Target, an N-terminal-borealin-like protein from Saccharomyces: MIPALTPEERQKLRSAILHRMQLELETTEKLIENIKEETLKKLNLLQQPDATSAPQSKELIREVLEQEGRRIE

Starting design, a 72-residue minibinder: SNRVDAAIAWSRRRIRMYTRIFKILAGIDVDEVDEDKEVEVEPEPPDDVKMLLTIRKLRKLKRKLYAIKALL

The predicted pose of the binder on its target:
């Protein structure tokens, strides 16, 4: 609890926290994109020797990951 | 992989922390705002609105991480 802050101090703190939050948002977005690429690469390597049903399932997974990214943006 | 689990744990902790800070500074509980209702976004919204929107985006990213984990 921060009970003794002036309005100016509250706004300065609010702005600083907002700045940090936006940096963490950007960092998390980049991490997710990296993980998505890594996951898709693994799935593609596993698919090359596999049966027809596995390729279809992994393509659906790829589409779901891409849809999740677009929807939230 | 351990990267996804670590990212989820970190994200949950940071969202919880920012939600508490937002409630103290703005006097508004993020969970009390209807997430289904579209928040009007001005070109330059007040910092309180920006914080709320940023928390919402962090929550969406956490849900993406859970979706990725479910595929693994």
């Amino acid at each position: 609890m921060i009970p003794a802050l002036t309005p100016e101090e509250r706004q300065k703190l609010r702005s600083a926290i907002l700045h940090r939050m936006q940096l963490e948002l950007e960092t998390t977005e980049k991490l997710i994109e990296n993980i998505k690429e890594e996951t898709l690469k693994k799935l593609n390597l596993l698919q090359q020797p596999d049966a027809t049903s596995a390729p279809q399932s992994k393509e659906l997974i790829r589409e779901v990951l891409e849809q999740e990214g677009r929807r939230i943006e | 992989s351990n990267r996804v689990d670590a990212a989820i744990a970190w994200s949950r902790r940071r969202i919880r922390m920012y939600t508490r800070i937002f409630k103290i500074l703005a006097g508004i509980d993020v969970d009390e705002v209807d997430e289904d209702k579209e928040v009007e976004v001005e070109p330059e919204p007040p910092d309180d609105v920006k914080m709320l929107l940023t928390i919402r985006k962090l929550r969406k990213l956490k849900r993406k991480l859970y979706a990725i984990k479910a595929l693994l």

The site is a long helical surface of the target. Arg10, Gln11, Arg14 and Ser15 form a polar end, followed by a hydrophobic stripe of Ile17, Leu18, Met21, Leu25, Ile32 and Ile35, which is bordered by Glu24, Glu29 and Glu38. The binder lays two helices along this surface. All structures and effects on binding described here come from computation, not from experiment.

## Candidate 1: L58F

Binder Leu58, in the second helix, rests against target Leu25. With L58F installed, the design is predicted to be a superior binder, and it becomes the current lead. Phe58 keeps that contact and also reaches target Glu24, while binder Trp10 shifts from target Glu24 to Thr28. The larger ring probably fills the middle of the interface more completely.

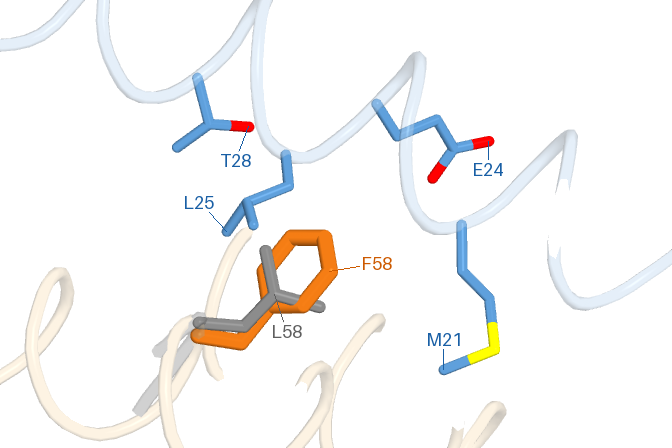
L58F is shown with the old side chain in gray, the new one in orange, and target Met21, Glu24, Leu25 and Thr28 in blue. Dashes in these pictures mark polar contacts in a single prediction; the text counts only contacts that most of the models share.

## Candidate 2: L61A and A67G

In the second helix, binder Leu61 lies against target Thr28, Glu29 and Ile32, while Ala67 has no consistent partner. One would expect this variant to bind about as tightly as the current lead, which is retained. Ala61 only grazes target Thr28 and Ile32, and backbone hydrogen bonds to target Arg10 disappear. The contacts do not explain why these losses are tolerated.

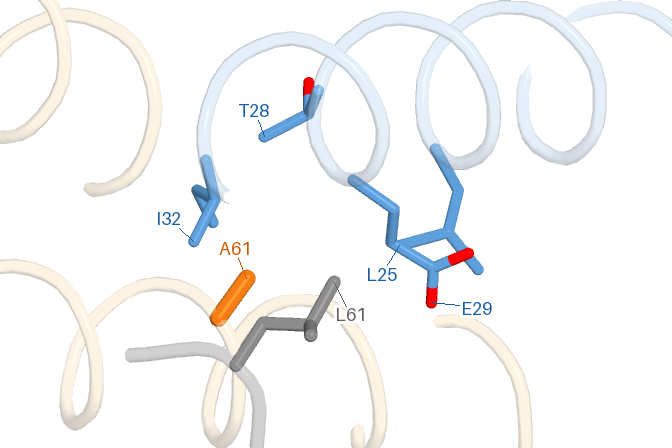
L61A is shown with target Leu25, Thr28, Glu29 and Ile32.

## Candidate 3: M51L

Binder Met51, in the second helix, meets target Leu18 and Met21. After M51L, the predicted affinity is far lower, and the change is dropped. The variant cannot be placed reliably on the target. A branched leucine may fit poorly where the flexible methionine adapts to the stripe, even though both are hydrophobic.

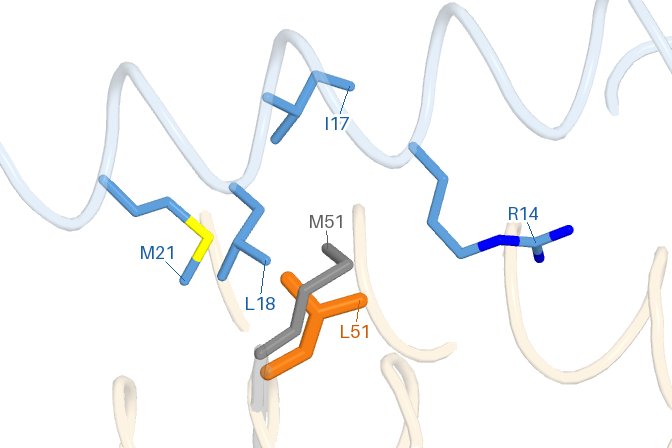
M51L is overlaid on the earlier pose, beside target Arg14, Ile17, Leu18 and Met21.

## Candidate 4: Y18M

Binder Tyr18, in the first helix, contacts target Met21 and Glu24 and hydrogen-bonds to the latter. With Y18M installed, the design is predicted to be a far inferior binder, so tyrosine stays. No dependable bound structure emerges. Methionine lacks both the ring and the hydroxyl, and this candidate cannot show which loss matters more.

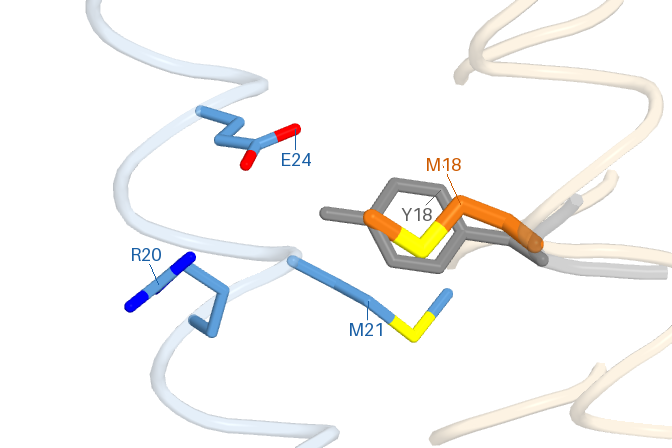
Y18M is overlaid on the earlier pose, beside target Arg20, Met21 and Glu24.

## Candidate 5: V4W and F58K

Binder Val4, early in the first helix, brushes target Ile35, and binder Phe58 covers target Glu24 and Leu25. One would expect this variant to bind far more weakly than the current lead, and neither change is kept. Its placement on the target is uncertain. Partly burying a lysine could be costly, or the tryptophan could crowd its neighbors, but the two effects are not separated.

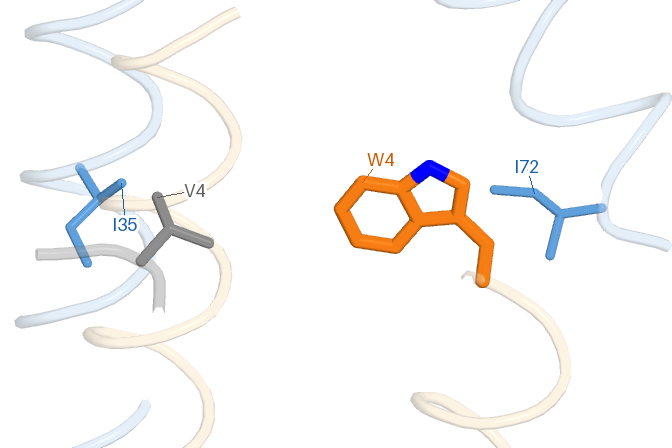
V4W is overlaid on the earlier pose, beside target Ile35 and Ile72.

## Candidate 6: P45N

Binder Pro45 sits in the loop before the second helix and makes no lasting contact with the target. After P45N, the computed affinity is far higher, and this candidate becomes the current lead. Asn45 hydrogen-bonds to target Gln11 and leans on target Arg14, although binder Leu25 loses its backbone bond to target Arg10. The amide appears to suit this polar end, and removing proline may also let the loop settle closer.

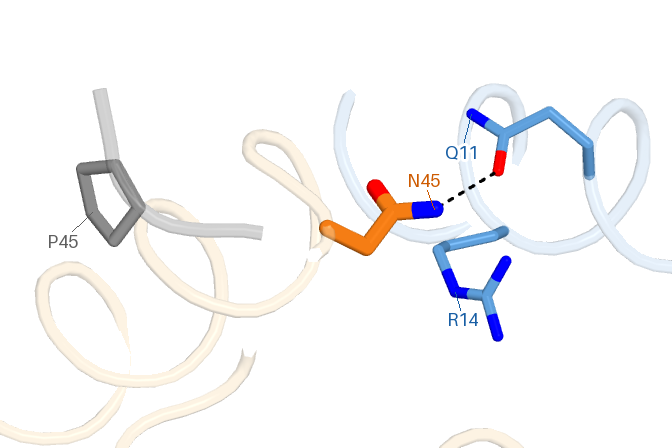
P45N is shown near target Gln11 and Arg14, with the old binder overlaid on the new pose.

## Candidate 7: K57E

Binder Lys57, in the second helix, lies against target Leu25. With K57E installed, the design is predicted to be a far inferior binder, and the change is discarded. There is no trustworthy model of the complex. One possible cause is repulsion between the new negative charge and the glutamate-rich middle of the target site.

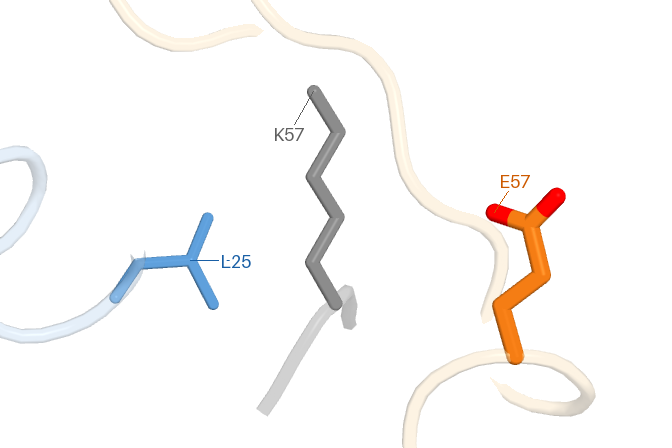
K57E is overlaid on the earlier pose, beside target Leu25.

## Candidate 8: K57A

The same binder lysine, next to target Leu25, is now shortened to alanine. One would expect the K57A variant to bind about as tightly as the current lead, which stays in place. Ala57 still contacts target Leu25. The positive charge thus seems dispensable, suggesting that the K57E penalty comes from adding glutamate more than from losing lysine.

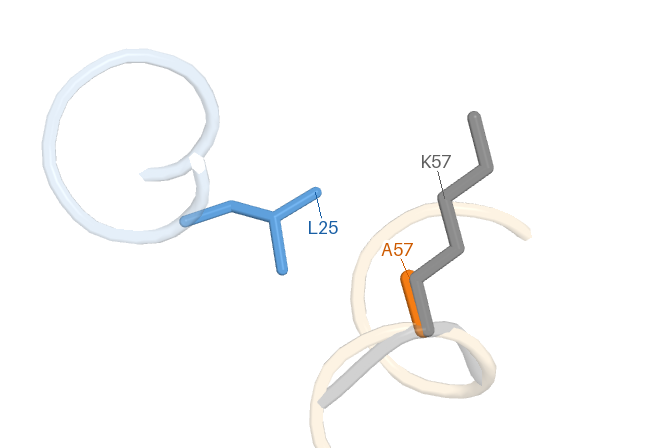
K57A is shown near target Leu25, with the old binder overlaid on the new pose.

## Candidate 9: Y18F and D47M

Binder Tyr18 touches target Ile17 and Met21 and hydrogen-bonds to Glu24. Binder Asp47, early in the second helix, hydrogen-bonds to target Gln11 and Ser15 and contacts Arg14 and Leu18. After Y18F and D47M, the predicted affinity is about the same, and neither is adopted.

Phe18 rests on target Met21 and Glu24, and Met47 on target Gln11, Arg14 and Ser15, without the former hydrogen bonds. Set beside Y18M, this suggests that the ring matters more than the hydroxyl at position 18.

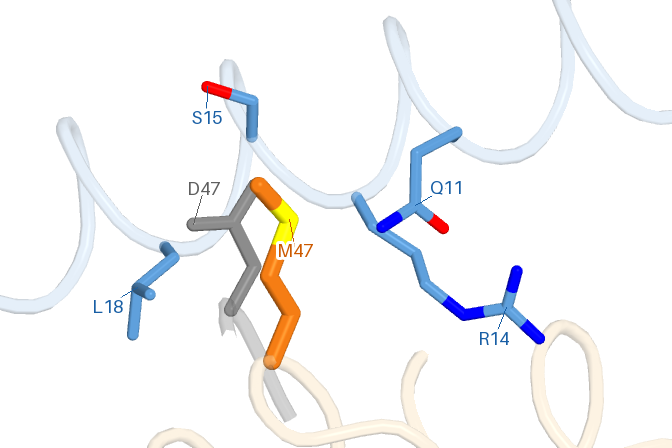
D47M is shown with target Gln11, Arg14, Ser15 and Leu18.

## Candidate 10: T54Y

Binder Thr54, in the second helix, contacts target Met21 and Gln22. With T54Y installed, the design is predicted to be a roughly equivalent binder, so the current lead stands. Tyr54 additionally reaches target Leu18 and Leu25, but binder Asp47 loses its bond to target Ser15, and binder Ile55 leaves target Met21. The gains and losses may cancel.

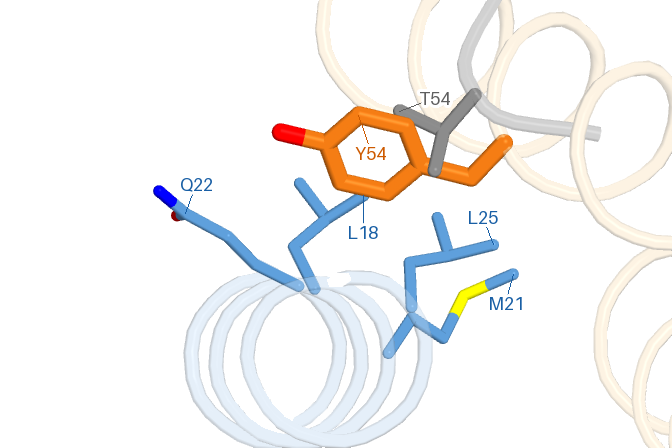
T54Y is shown with target Leu18, Met21, Gln22 and Leu25.

## Candidate 11: M51L

M51L recurs, now in a binder carrying Asn45, where Met51 again meets target Leu18 and Met21. One would expect this variant to bind more weakly than the current lead, and methionine is retained. Leu51 contacts target Ile17 and Leu18 but not Met21, which also loses its contact with binder Ile55. Poorer coverage of target Met21 could explain why leucine is disfavored in both backgrounds.

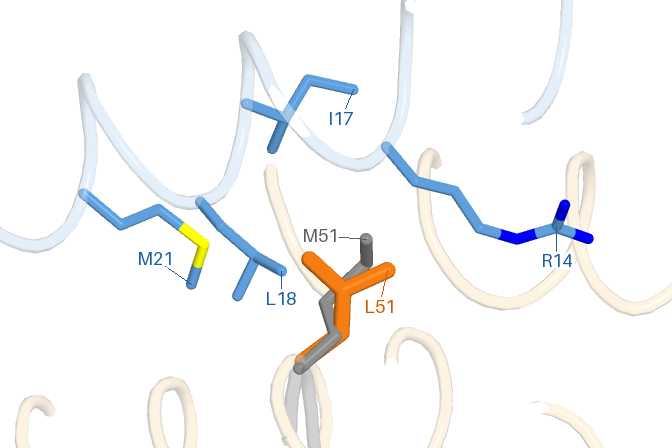
M51L is shown near target Arg14, Ile17, Leu18 and Met21, with the old binder overlaid on the new pose.

## Candidate 12: S11V and K57A

Binder Ser11, in the first helix, has no regular target partner, while binder Lys57 adjoins target Leu25. After S11V and K57A, the modelled affinity is higher, and both changes pass into the current lead. Val11 lightly touches target Thr28, Ala57 stays on target Leu25, and binder Arg3 gains contact with target Ile35.

Because K57A alone is about neutral on the same lead, the gain points to S11V, at least alongside Ala57. Valine may improve local packing, though its faint target contact explains little.

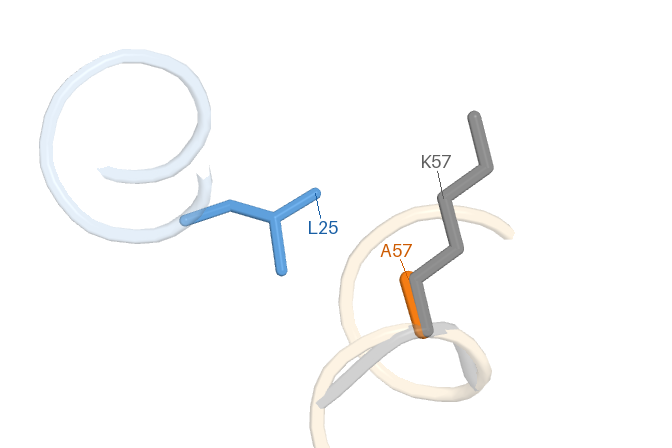
K57A is shown beside target Leu25, with the previous binder superimposed on the new pose.

## Candidate 13: D47L and L65A

Binder Asp47 hydrogen-bonds to target Gln11 and Ser15, and binder Leu65, late in the second helix, sits against target Ile32. With D47L and L65A installed, the design is predicted to be a comparable binder, and the current lead is unchanged. Leu47 lies along target Gln11, Arg14 and Ser15, while Ala65 scarcely reaches target Ile32. Binder Leu61 also covers that isoleucine, which may soften the loss.

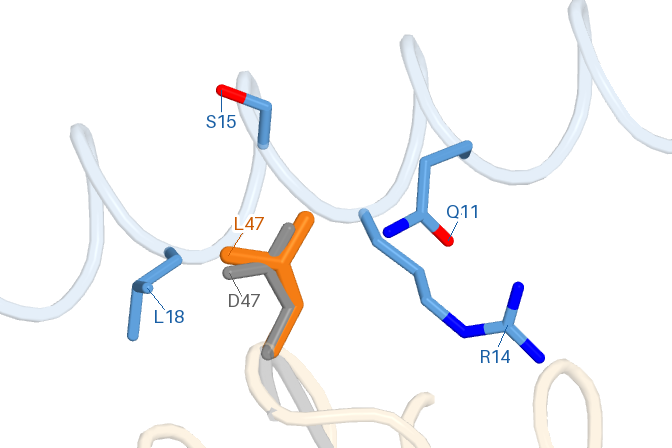
D47L is shown near target Gln11, Arg14, Ser15 and Leu18, with the old binder overlaid on the new pose.

## Candidate 14: Y18F and L71W

Binder Tyr18 contacts target Ile17 and Met21 and hydrogen-bonds to Glu24. Binder Leu71, at the end of the second helix, meets target Leu43. One would expect this variant to bind about as tightly as the current lead, and it is not carried forward.

Phe18 keeps its ring on target Met21 and Glu24, again suggesting that the hydroxyl is optional. Trp71 spreads over target Lys36, Leu40 and Leu43, with no net benefit predicted for the pair.

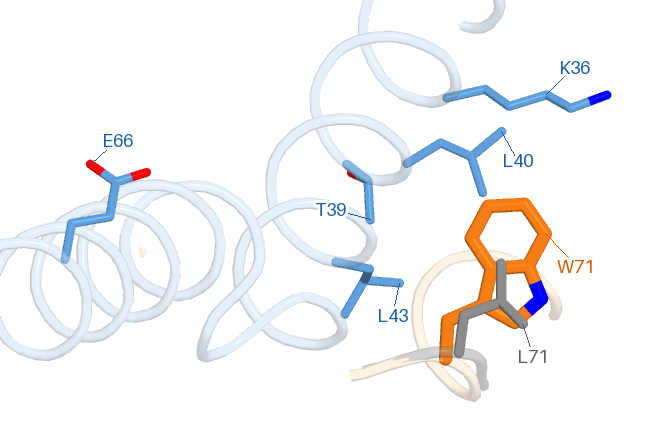
L71W is shown with target Lys36, Thr39, Leu40, Leu43 and Glu66.

## Candidate 15: A70G

Binder Ala70, near the end of the second helix, has no persistent target contact. After A70G, the predicted affinity is essentially the same, and alanine stays. Gly70 likewise has no partner, though binder Ile24 loses its backbone bond to target Arg10. Glycine tends to destabilize helices, but that probably matters little so near the terminus.

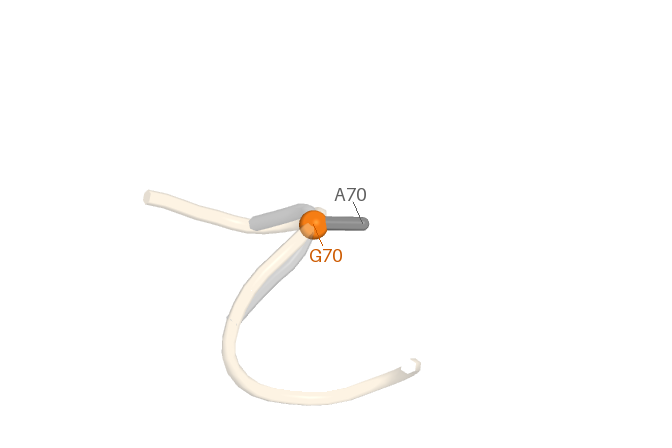
A70G is shown with the old binder overlaid on the new pose and no target residue close enough to draw.

## Candidate 16: D47L

Binder Asp47, which hydrogen-bonds to target Gln11 and Ser15 and touches Arg14 and Leu18, now changes alone. With D47L installed, the design is predicted to be a roughly equivalent binder, and the current lead is kept. Leu47 contacts target Gln11, Arg14 and Ser15 without those bonds. Nonpolar packing apparently compensates, consistent with the earlier candidates carrying methionine or leucine here.

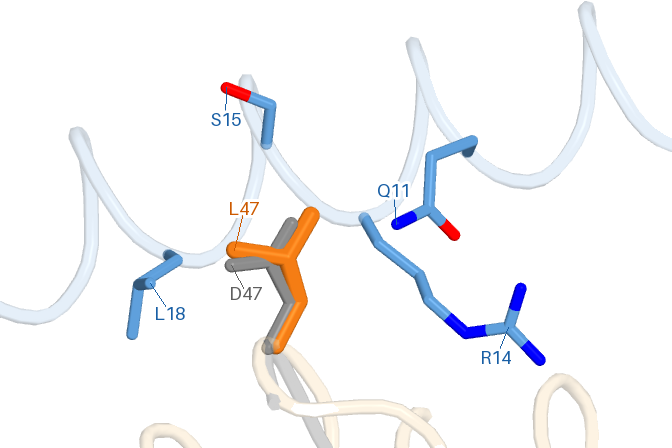
D47L is shown beside target Gln11, Arg14, Ser15 and Leu18, with the previous binder superimposed on the new pose.

## Candidate 17: V4F and K64Y

Binder Val4 skims target Ile35, and binder Lys64, in the second helix, only just reaches target Ile32. One would expect this variant to bind more weakly than the current lead, and both changes are dropped. Phe4 settles on target Ile35, and Tyr64 on target Ile32, Gly69 and Ile72.

However, binder Arg3 loses its hydrogen bond to target Asn34, and binder Ile68 and Leu71 part from target Lys36 and Leu43, respectively. Added bulk may displace this end of the binder, though neither change can be blamed alone.

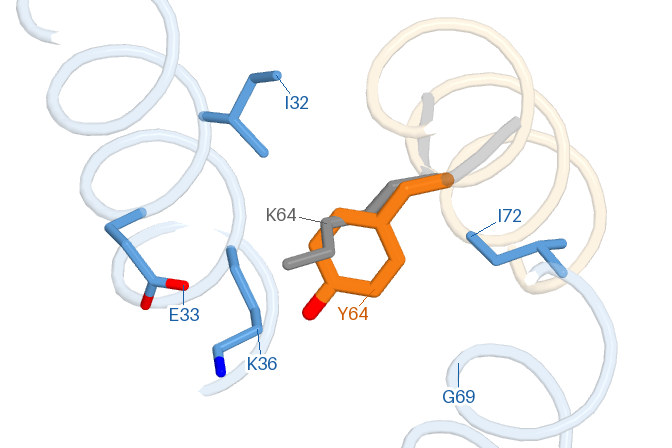
K64Y is shown near target Ile32, Glu33, Lys36, Gly69 and Ile72, with the old binder overlaid on the new pose.

## The overall best design

Candidate 12 ranks highest in the series: SNRVDAAIAWVRRRIRMYTRIFKILAGIDVDEVDEDKEVEVEPENPDDVKMLLTIRAFRKLKRKLYAIKALL

It carries S11V, P45N, K57A and L58F, and is predicted to bind far more tightly than the starting design, through a confidently modelled interface.

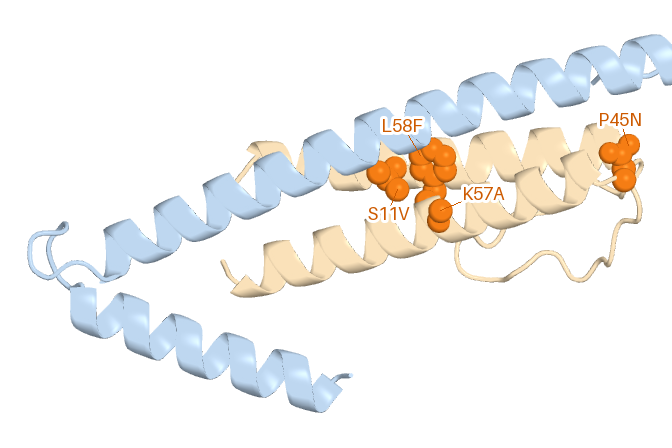
The final complex is shown with the target in pale blue, the binder in pale orange, and side chains that differ from the start as orange spheres.

## What the target wants from a binder

Along the central stripe, the predictions favor hydrophobic side chains of particular shapes: an aromatic ring at binder position 18 against target Met21 and Glu24, methionine at 51 against target Met21, and phenylalanine at 58 against target Glu24 and Leu25. Valine is preferred to serine at 11, at least with alanine at 57.

At the polar end, they favor asparagine at binder position 45, within reach of target Gln11 and Arg14, while position 47 accepts aspartate or a nonpolar residue. Binder Arg3, Arg14 and Asp48 form modelled salt bridges with target Glu38, Glu24 and Arg14, respectively, although no candidate tests their importance.

The predictions argue against leucine at binder position 51, methionine at 18 and glutamate at 57, and against pairing V4W with F58K or V4F with K64Y. Candidates with larger rings at 54 or 71 touch more of the target without a predicted gain, so fit appears to matter more than added bulk.